Designing a minibinder against a DsbA family protein

The target is a DsbA family protein from Pseudomonadota, possibly a single domain of it.

Target sequence: MSTTVTYLFDPLCGWCYGASPAVQKLGQQSGVTLELAPTGLFADGGRRMDAAFAEFAWSNDQRIAQLTGQRFTEAYRQNVLGRHGSPFDSAAMTRALTAVSLTEPQRELDALKTFQEARYVDGQDTGNALVVGVLLRGHALYGDIEHLLGEIEAG

Starting binder sequence: MKEREYRPVKPEGMTDEEWDELTLKIMKVLMKNEIPGLFDAKEAKEVREKIPKIIEEAAEERKRRNQ

The site includes a target strand around Thr6 and Leu8, the region around Cys13 and Cys16, and a loop bearing Leu41 and Phe42. The 67-residue binder lays a short strand alongside the target's strand and rests its first helix against the cysteine region and the loop. All structures and binding effects here are computed, and none is measured. Edits are always to the binder, and the starting design is our first lead.

1. Let's talk about Gly37→Leu/Arg48→Gly. The glycine makes a backbone hydrogen bond with target Leu8, and the arginine packs against that same leucine. Predicted binding suffers badly, with no reliable docked structure. Leucine may crowd the backbone pairing, or glycine may loosen the second helix.

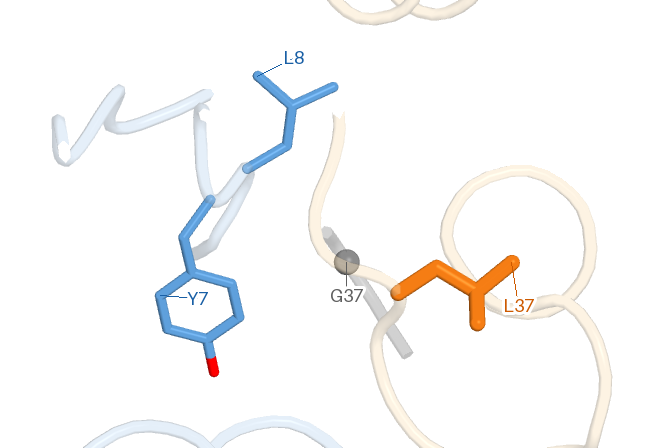
Gly37→Leu beside target Tyr7 and Leu8, with old side chains gray, new ones orange and target residues blue. Dashes in these pictures mark polar contacts in a single prediction; some don't hold up in repeat predictions, and the text doesn't count them.

2. In Ile26→Ala/Phe39→Asn, the isoleucine lies against target Leu41, while the phenylalanine covers target Leu8 and pairs its backbone with Thr6. This binder may well bind far less avidly, as the prediction finds no convincing placement. Both edits remove nonpolar surface, so either could be responsible.

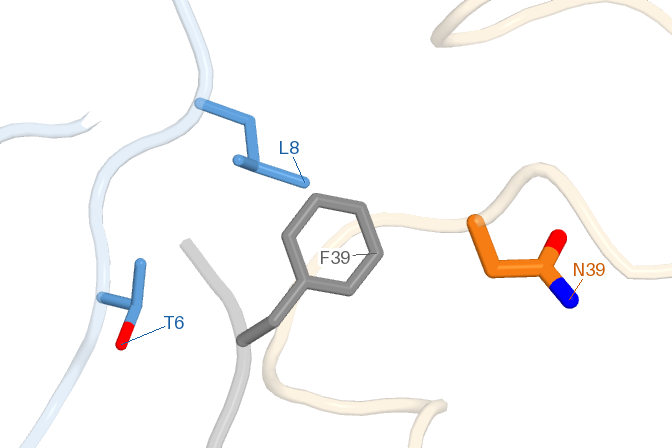
Phe39→Asn near target Thr6 and Leu8, overlaid on the lead's pose.

3. Met1→Val alters the first residue, which touches target Leu102. The variant shows essentially unchanged predicted binding. Valine makes no lasting contact, suggesting that this terminal packing contributes little. The starting design remains the current lead.

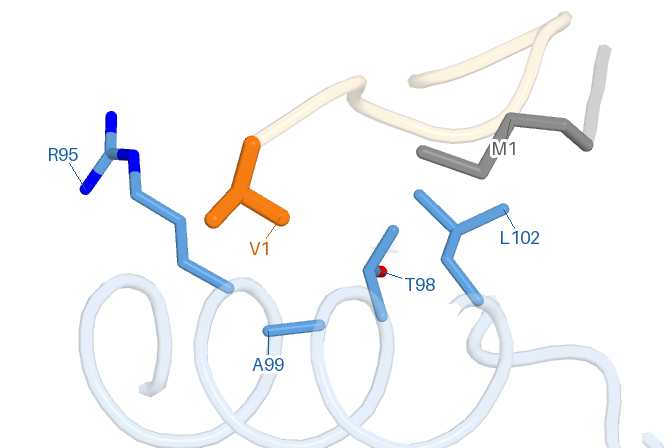
Met1→Val near target Thr98 and Leu102, with the old binder overlaid on the new pose.

4. Thr23→Leu/Leu24→Met changes neighbors in the first helix, the threonine touching target Leu41 and Phe42, the leucine target Phe42 and Phe56. Against the target, the variant is computed to perform on par with the current lead and is not kept. Leu23 retains both partners, while Met24 finds no consistent one. Both edits may be neutral, or they may cancel.

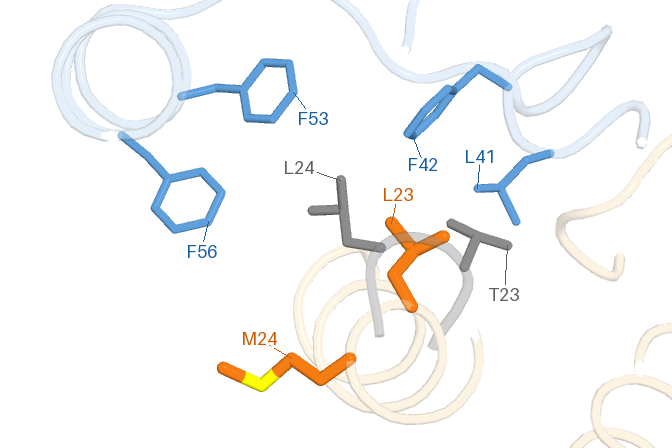
Thr23→Leu/Leu24→Met with target Leu41, Phe42, Phe53 and Phe56.

5. Leu38→Asp/Asp40→Phe edits the binder's strand, where the leucine sits among target Val5, Tyr7, Val23 and Leu26, and the aspartate grazes target Thr4. The change seems to hurt predicted binding severely, leaving no dependable complex. Burying a charge in a nonpolar pocket is the likeliest cause, though Phe40 may contribute.

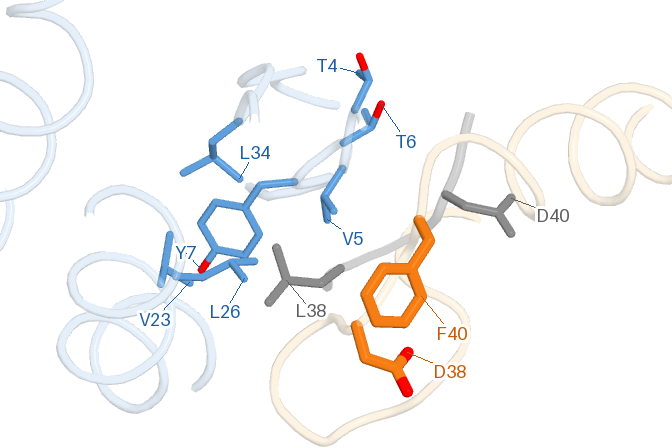
Leu38→Asp/Asp40→Phe near target Thr4, Val5, Tyr7, Val23 and Leu26, overlaid on the lead's pose.

6. Consider Asp40→Ala alone, at that light contact with target Thr4. It leaves predicted binding about the same and is not adopted. Alanine also just brushes the threonine, and binder Ala41 gains a backbone hydrogen bond to it. The carboxylate appears dispensable.

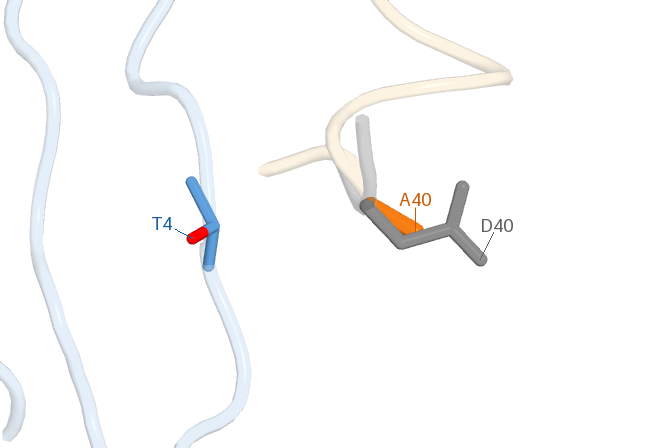
Asp40→Ala beside target Thr4.

7. Leu24→Val/Gly37→Thr replaces the leucine on target Phe42 and Phe56 and the glycine bonded to target Leu8. The binder is expected to bind much less avidly, and its position becomes uncertain. Position 37 may lack room for a side chain, but valine is also shorter than leucine and less suited to a helix.

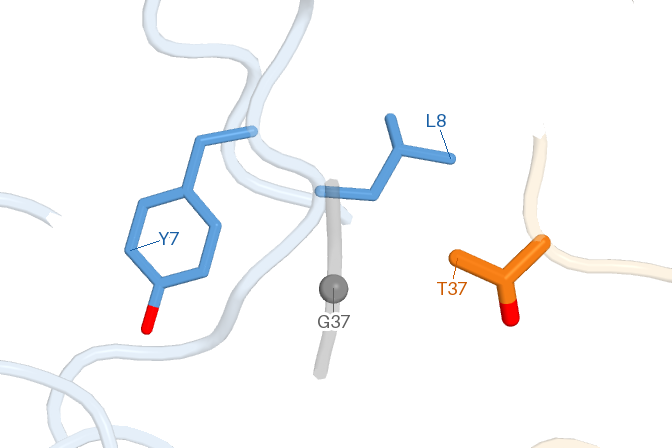
Gly37→Thr near target Tyr7 and Leu8, overlaid on the lead's pose.

8. Leu24→Met/Met27→Leu exchanges the leucine on target Phe42 and Phe56 and the methionine touching target Phe9, Asp10, Cys13, Leu41 and Phe42. The variant shows improved predicted binding and becomes the current lead. Met24 keeps both phenylalanines, and Leu27 touches only Cys13 and Leu41. Binder Arg7 now reaches target Gly40, and binder Met31 reaches target Cys13. The helix may seat better, though neither edit can be credited alone.

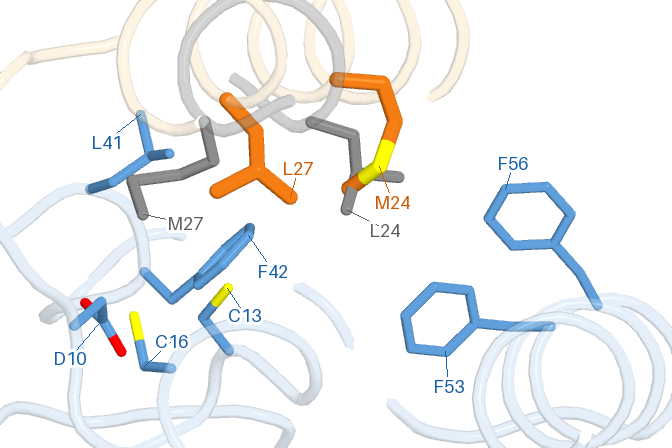
Leu24→Met/Met27→Leu with target Cys13, Leu41, Phe42 and Phe56.

9. Leu38→Val/Phe39→Leu shrinks the leucine in the target's Val5, Tyr7, Val23 and Leu26 pocket and the phenylalanine over target Leu8. The variant is predicted to perform far worse than the current lead, with no trustworthy binding mode. Both replacements are nonpolar, so size and shape probably matter at one or both positions.

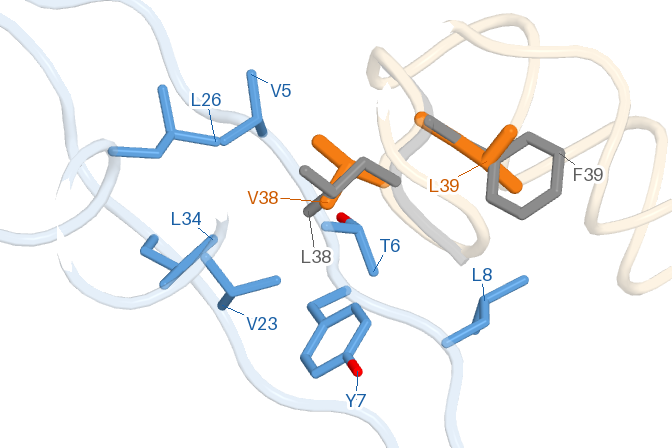
Leu38→Val/Phe39→Leu with target Val5, Tyr7, Leu8, Val23 and Leu26.

10. Asp16→Gln changes a first-helix residue with no regular target partner. The edit seems to help predicted binding, and it is carried forward. Glutamine hydrogen-bonds to the backbone of target Gly45 and packs against Gly46. Its longer, neutral side chain plausibly spans a gap that aspartate cannot, reaching backbone that glycines leave exposed.

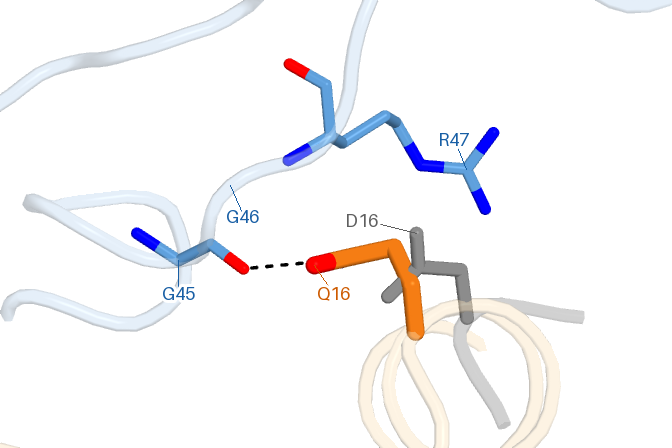
Asp16→Gln with target Gly45, Gly46 and Arg47.

11. Let's talk about Leu27→Tyr, where the current lead's leucine touches target Cys13, Leu41 and Phe42. It hurts modelled binding. Tyrosine keeps Cys13 and Phe42 but loses Leu41. Binder Ala41 gains contact with target Thr4, but three binder residues lose partners: Asp20 its salt bridge to target Arg47, Thr23 target Leu41, and Met24 target Phe56. The ring probably displaces the helix.

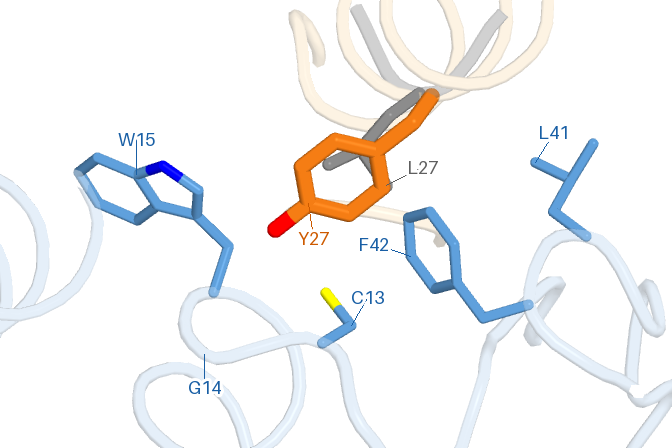
Leu27→Tyr with target Cys13, Trp15, Leu41 and Phe42.

12. Arg4→Trp replaces an arginine that, in the current lead, only skims target Leu36, Pro38 and Thr98. The binder is expected to bind much as before, so the lead stands. Tryptophan settles against target Arg95, apparently trading one peripheral contact for another.

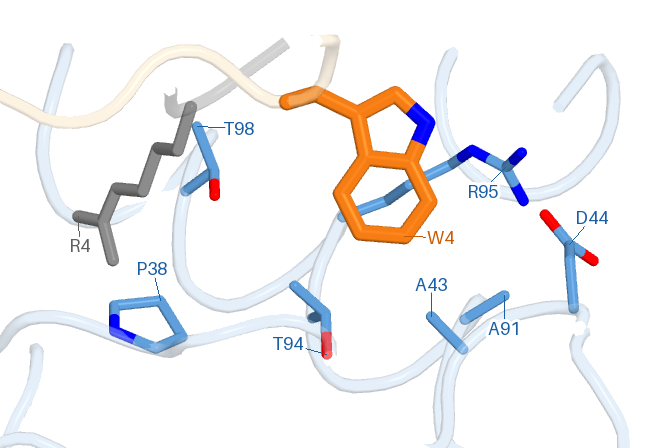
Arg4→Trp near target Pro38, Arg95 and Thr98.

13. Pro8→Glu/Phe39→Trp alters the proline on target Gly40 and Leu41 and the phenylalanine at target Thr6 and Leu8. The variant shows sharply reduced predicted binding and no well-defined complex. Tryptophan may be too large, or glutamate may spoil a nonpolar contact and loosen its loop.

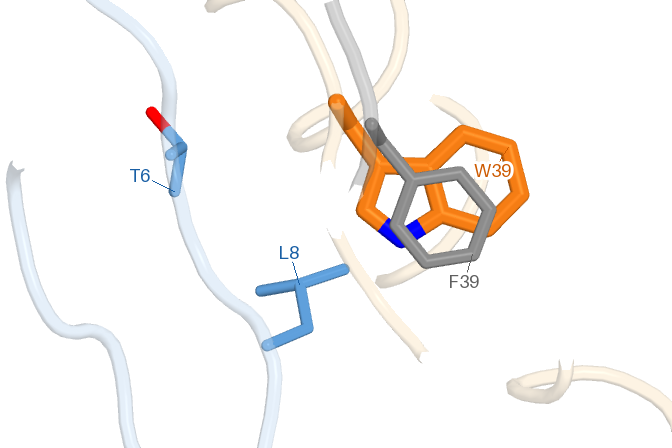
Phe39→Trp beside target Thr6 and Leu8.

14. Leu27→Met/Val47→Tyr restores the original residue against target Cys13, Leu41 and Phe42 and replaces a valine on target Leu8. The variant is computed to outperform the current lead and takes its place. Met27 adds target Asp10, while Tyr47 hardly reaches Leu8. Binder Met24 shifts from target Phe56 to Phe53, binder Thr23 and Pro36 pick up target Phe42 and Ala19 respectively, and binder Leu30 leaves target Thr39. Since an earlier gain came with removing Met27, its value may depend on context, or Tyr47 may act indirectly.

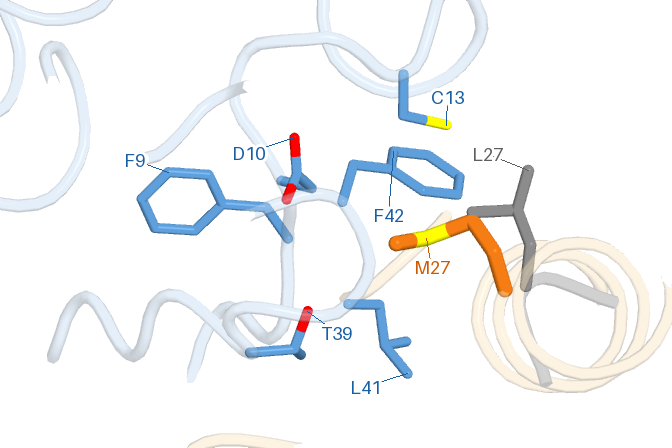
Leu27→Met with target Asp10, Cys13, Leu41 and Phe42.

15. Gln16→Asn/Ala44→Ser edits the glutamine on target Gly45 and Gly46 and the alanine on target Thr6 and Leu8. The change seems to hurt predicted binding greatly. Asparagine loses the hydrogen bond and only grazes Gly45. Serine hydrogen-bonds to Thr6 but gives up Leu8, and binder Ala41 leaves target Thr4. Shorter reach at 16 and added polarity at 44 could both be costly.

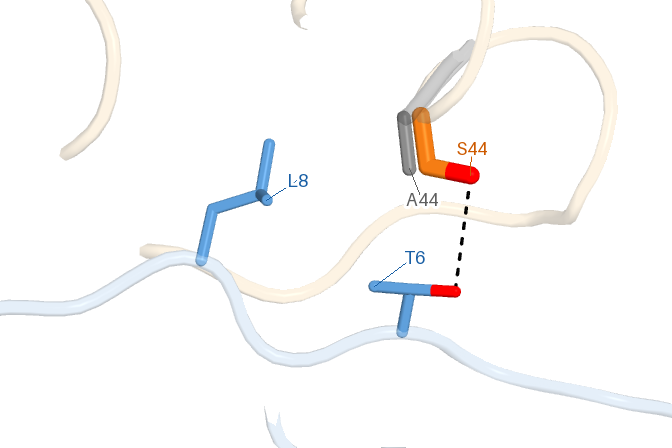
Ala44→Ser beside target Thr6 and Leu8.

16. Consider Pro36→Tyr/Gly37→Phe, at the proline on target Ala19 and the glycine paired with target Leu8. It badly weakens predicted binding, and no credible arrangement emerges. Two rings may overcrowd the approach to the strand, echoing the other Gly37 replacements.

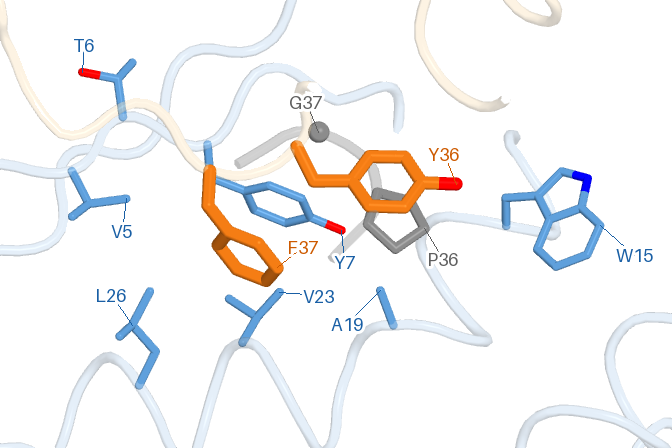
Pro36→Tyr/Gly37→Phe near target Tyr7, Trp15, Ala19 and Val23, overlaid on the lead's pose.

17. Glu5→Lys/Met31→Phe changes a glutamate with no settled partner and a methionine on target Cys13, Trp15 and Cys16. The binder is expected to bind far less avidly. Lysine finds no partner either, and phenylalanine loses Cys13. Binder Arg4, Met24 and Ile35 part from target Glu108, Phe53 and Ala22, respectively. A rigid ring may fit poorly here, though the charge reversal could also matter.

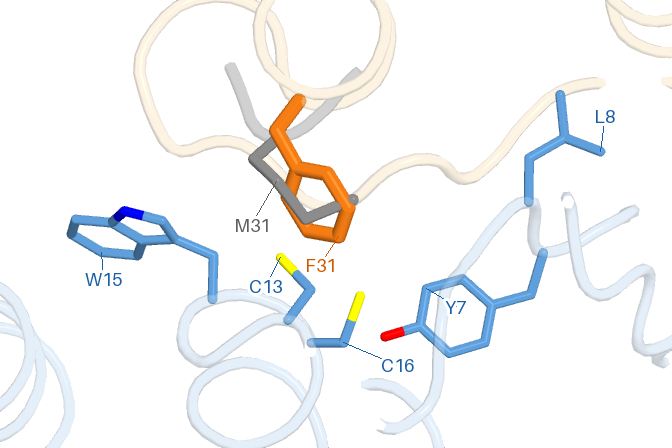
Met31→Phe with target Cys13, Trp15 and Cys16.

The best design is variant 14, which differs from the start by Asp16→Gln/Leu24→Met/Val47→Tyr. Its predicted binding is far better, and its interface is modelled with confidence.

Final binder sequence: MKEREYRPVKPEGMTQEEWDELTMKIMKVLMKNEIPGLFDAKEAKEYREKIPKIIEEAAEERKRRNQ

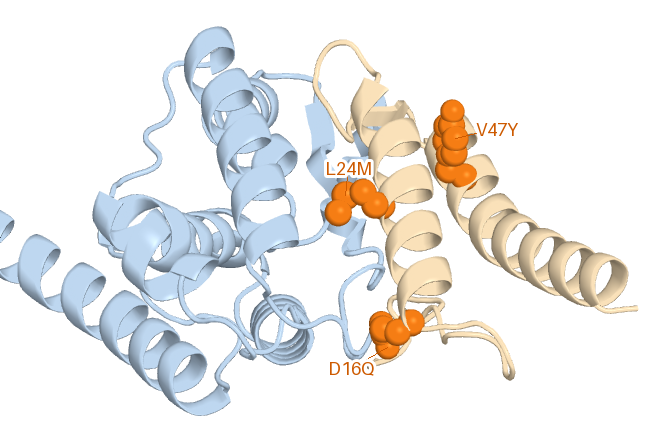
The final complex, with the target pale blue, the binder pale orange and changed side chains as orange spheres.

The predictions favor a binder that pairs its backbone with target Thr6 and Leu8 through Gly37 and Phe39, with Leu38 filling the adjacent nonpolar pocket. Every variant altering these three residues fares far worse, although each carries a second edit.

Along the first helix, they favor nonaromatic, hydrophobic side chains: methionine at 24 against the target's phenylalanines, methionine or leucine at 27 by target Cys13 and Leu41, and methionine at 31 by the target's cysteines. At the edge, binder Asp20 pairs with target Arg47, and glutamine at 16, the only gain traced to a single edit, reaches the backbone of target Gly45. Binder positions 1, 4 and 40 tolerate the edits tried, and the contribution of Tyr47 is unresolved.

They disfavor tyrosine at 27 and, less certainly because the edits come in pairs, a side chain at 37, charge or reduced size at 38, replacing Phe39, a ring at 31, and shortening Gln16 while making Ala44 polar.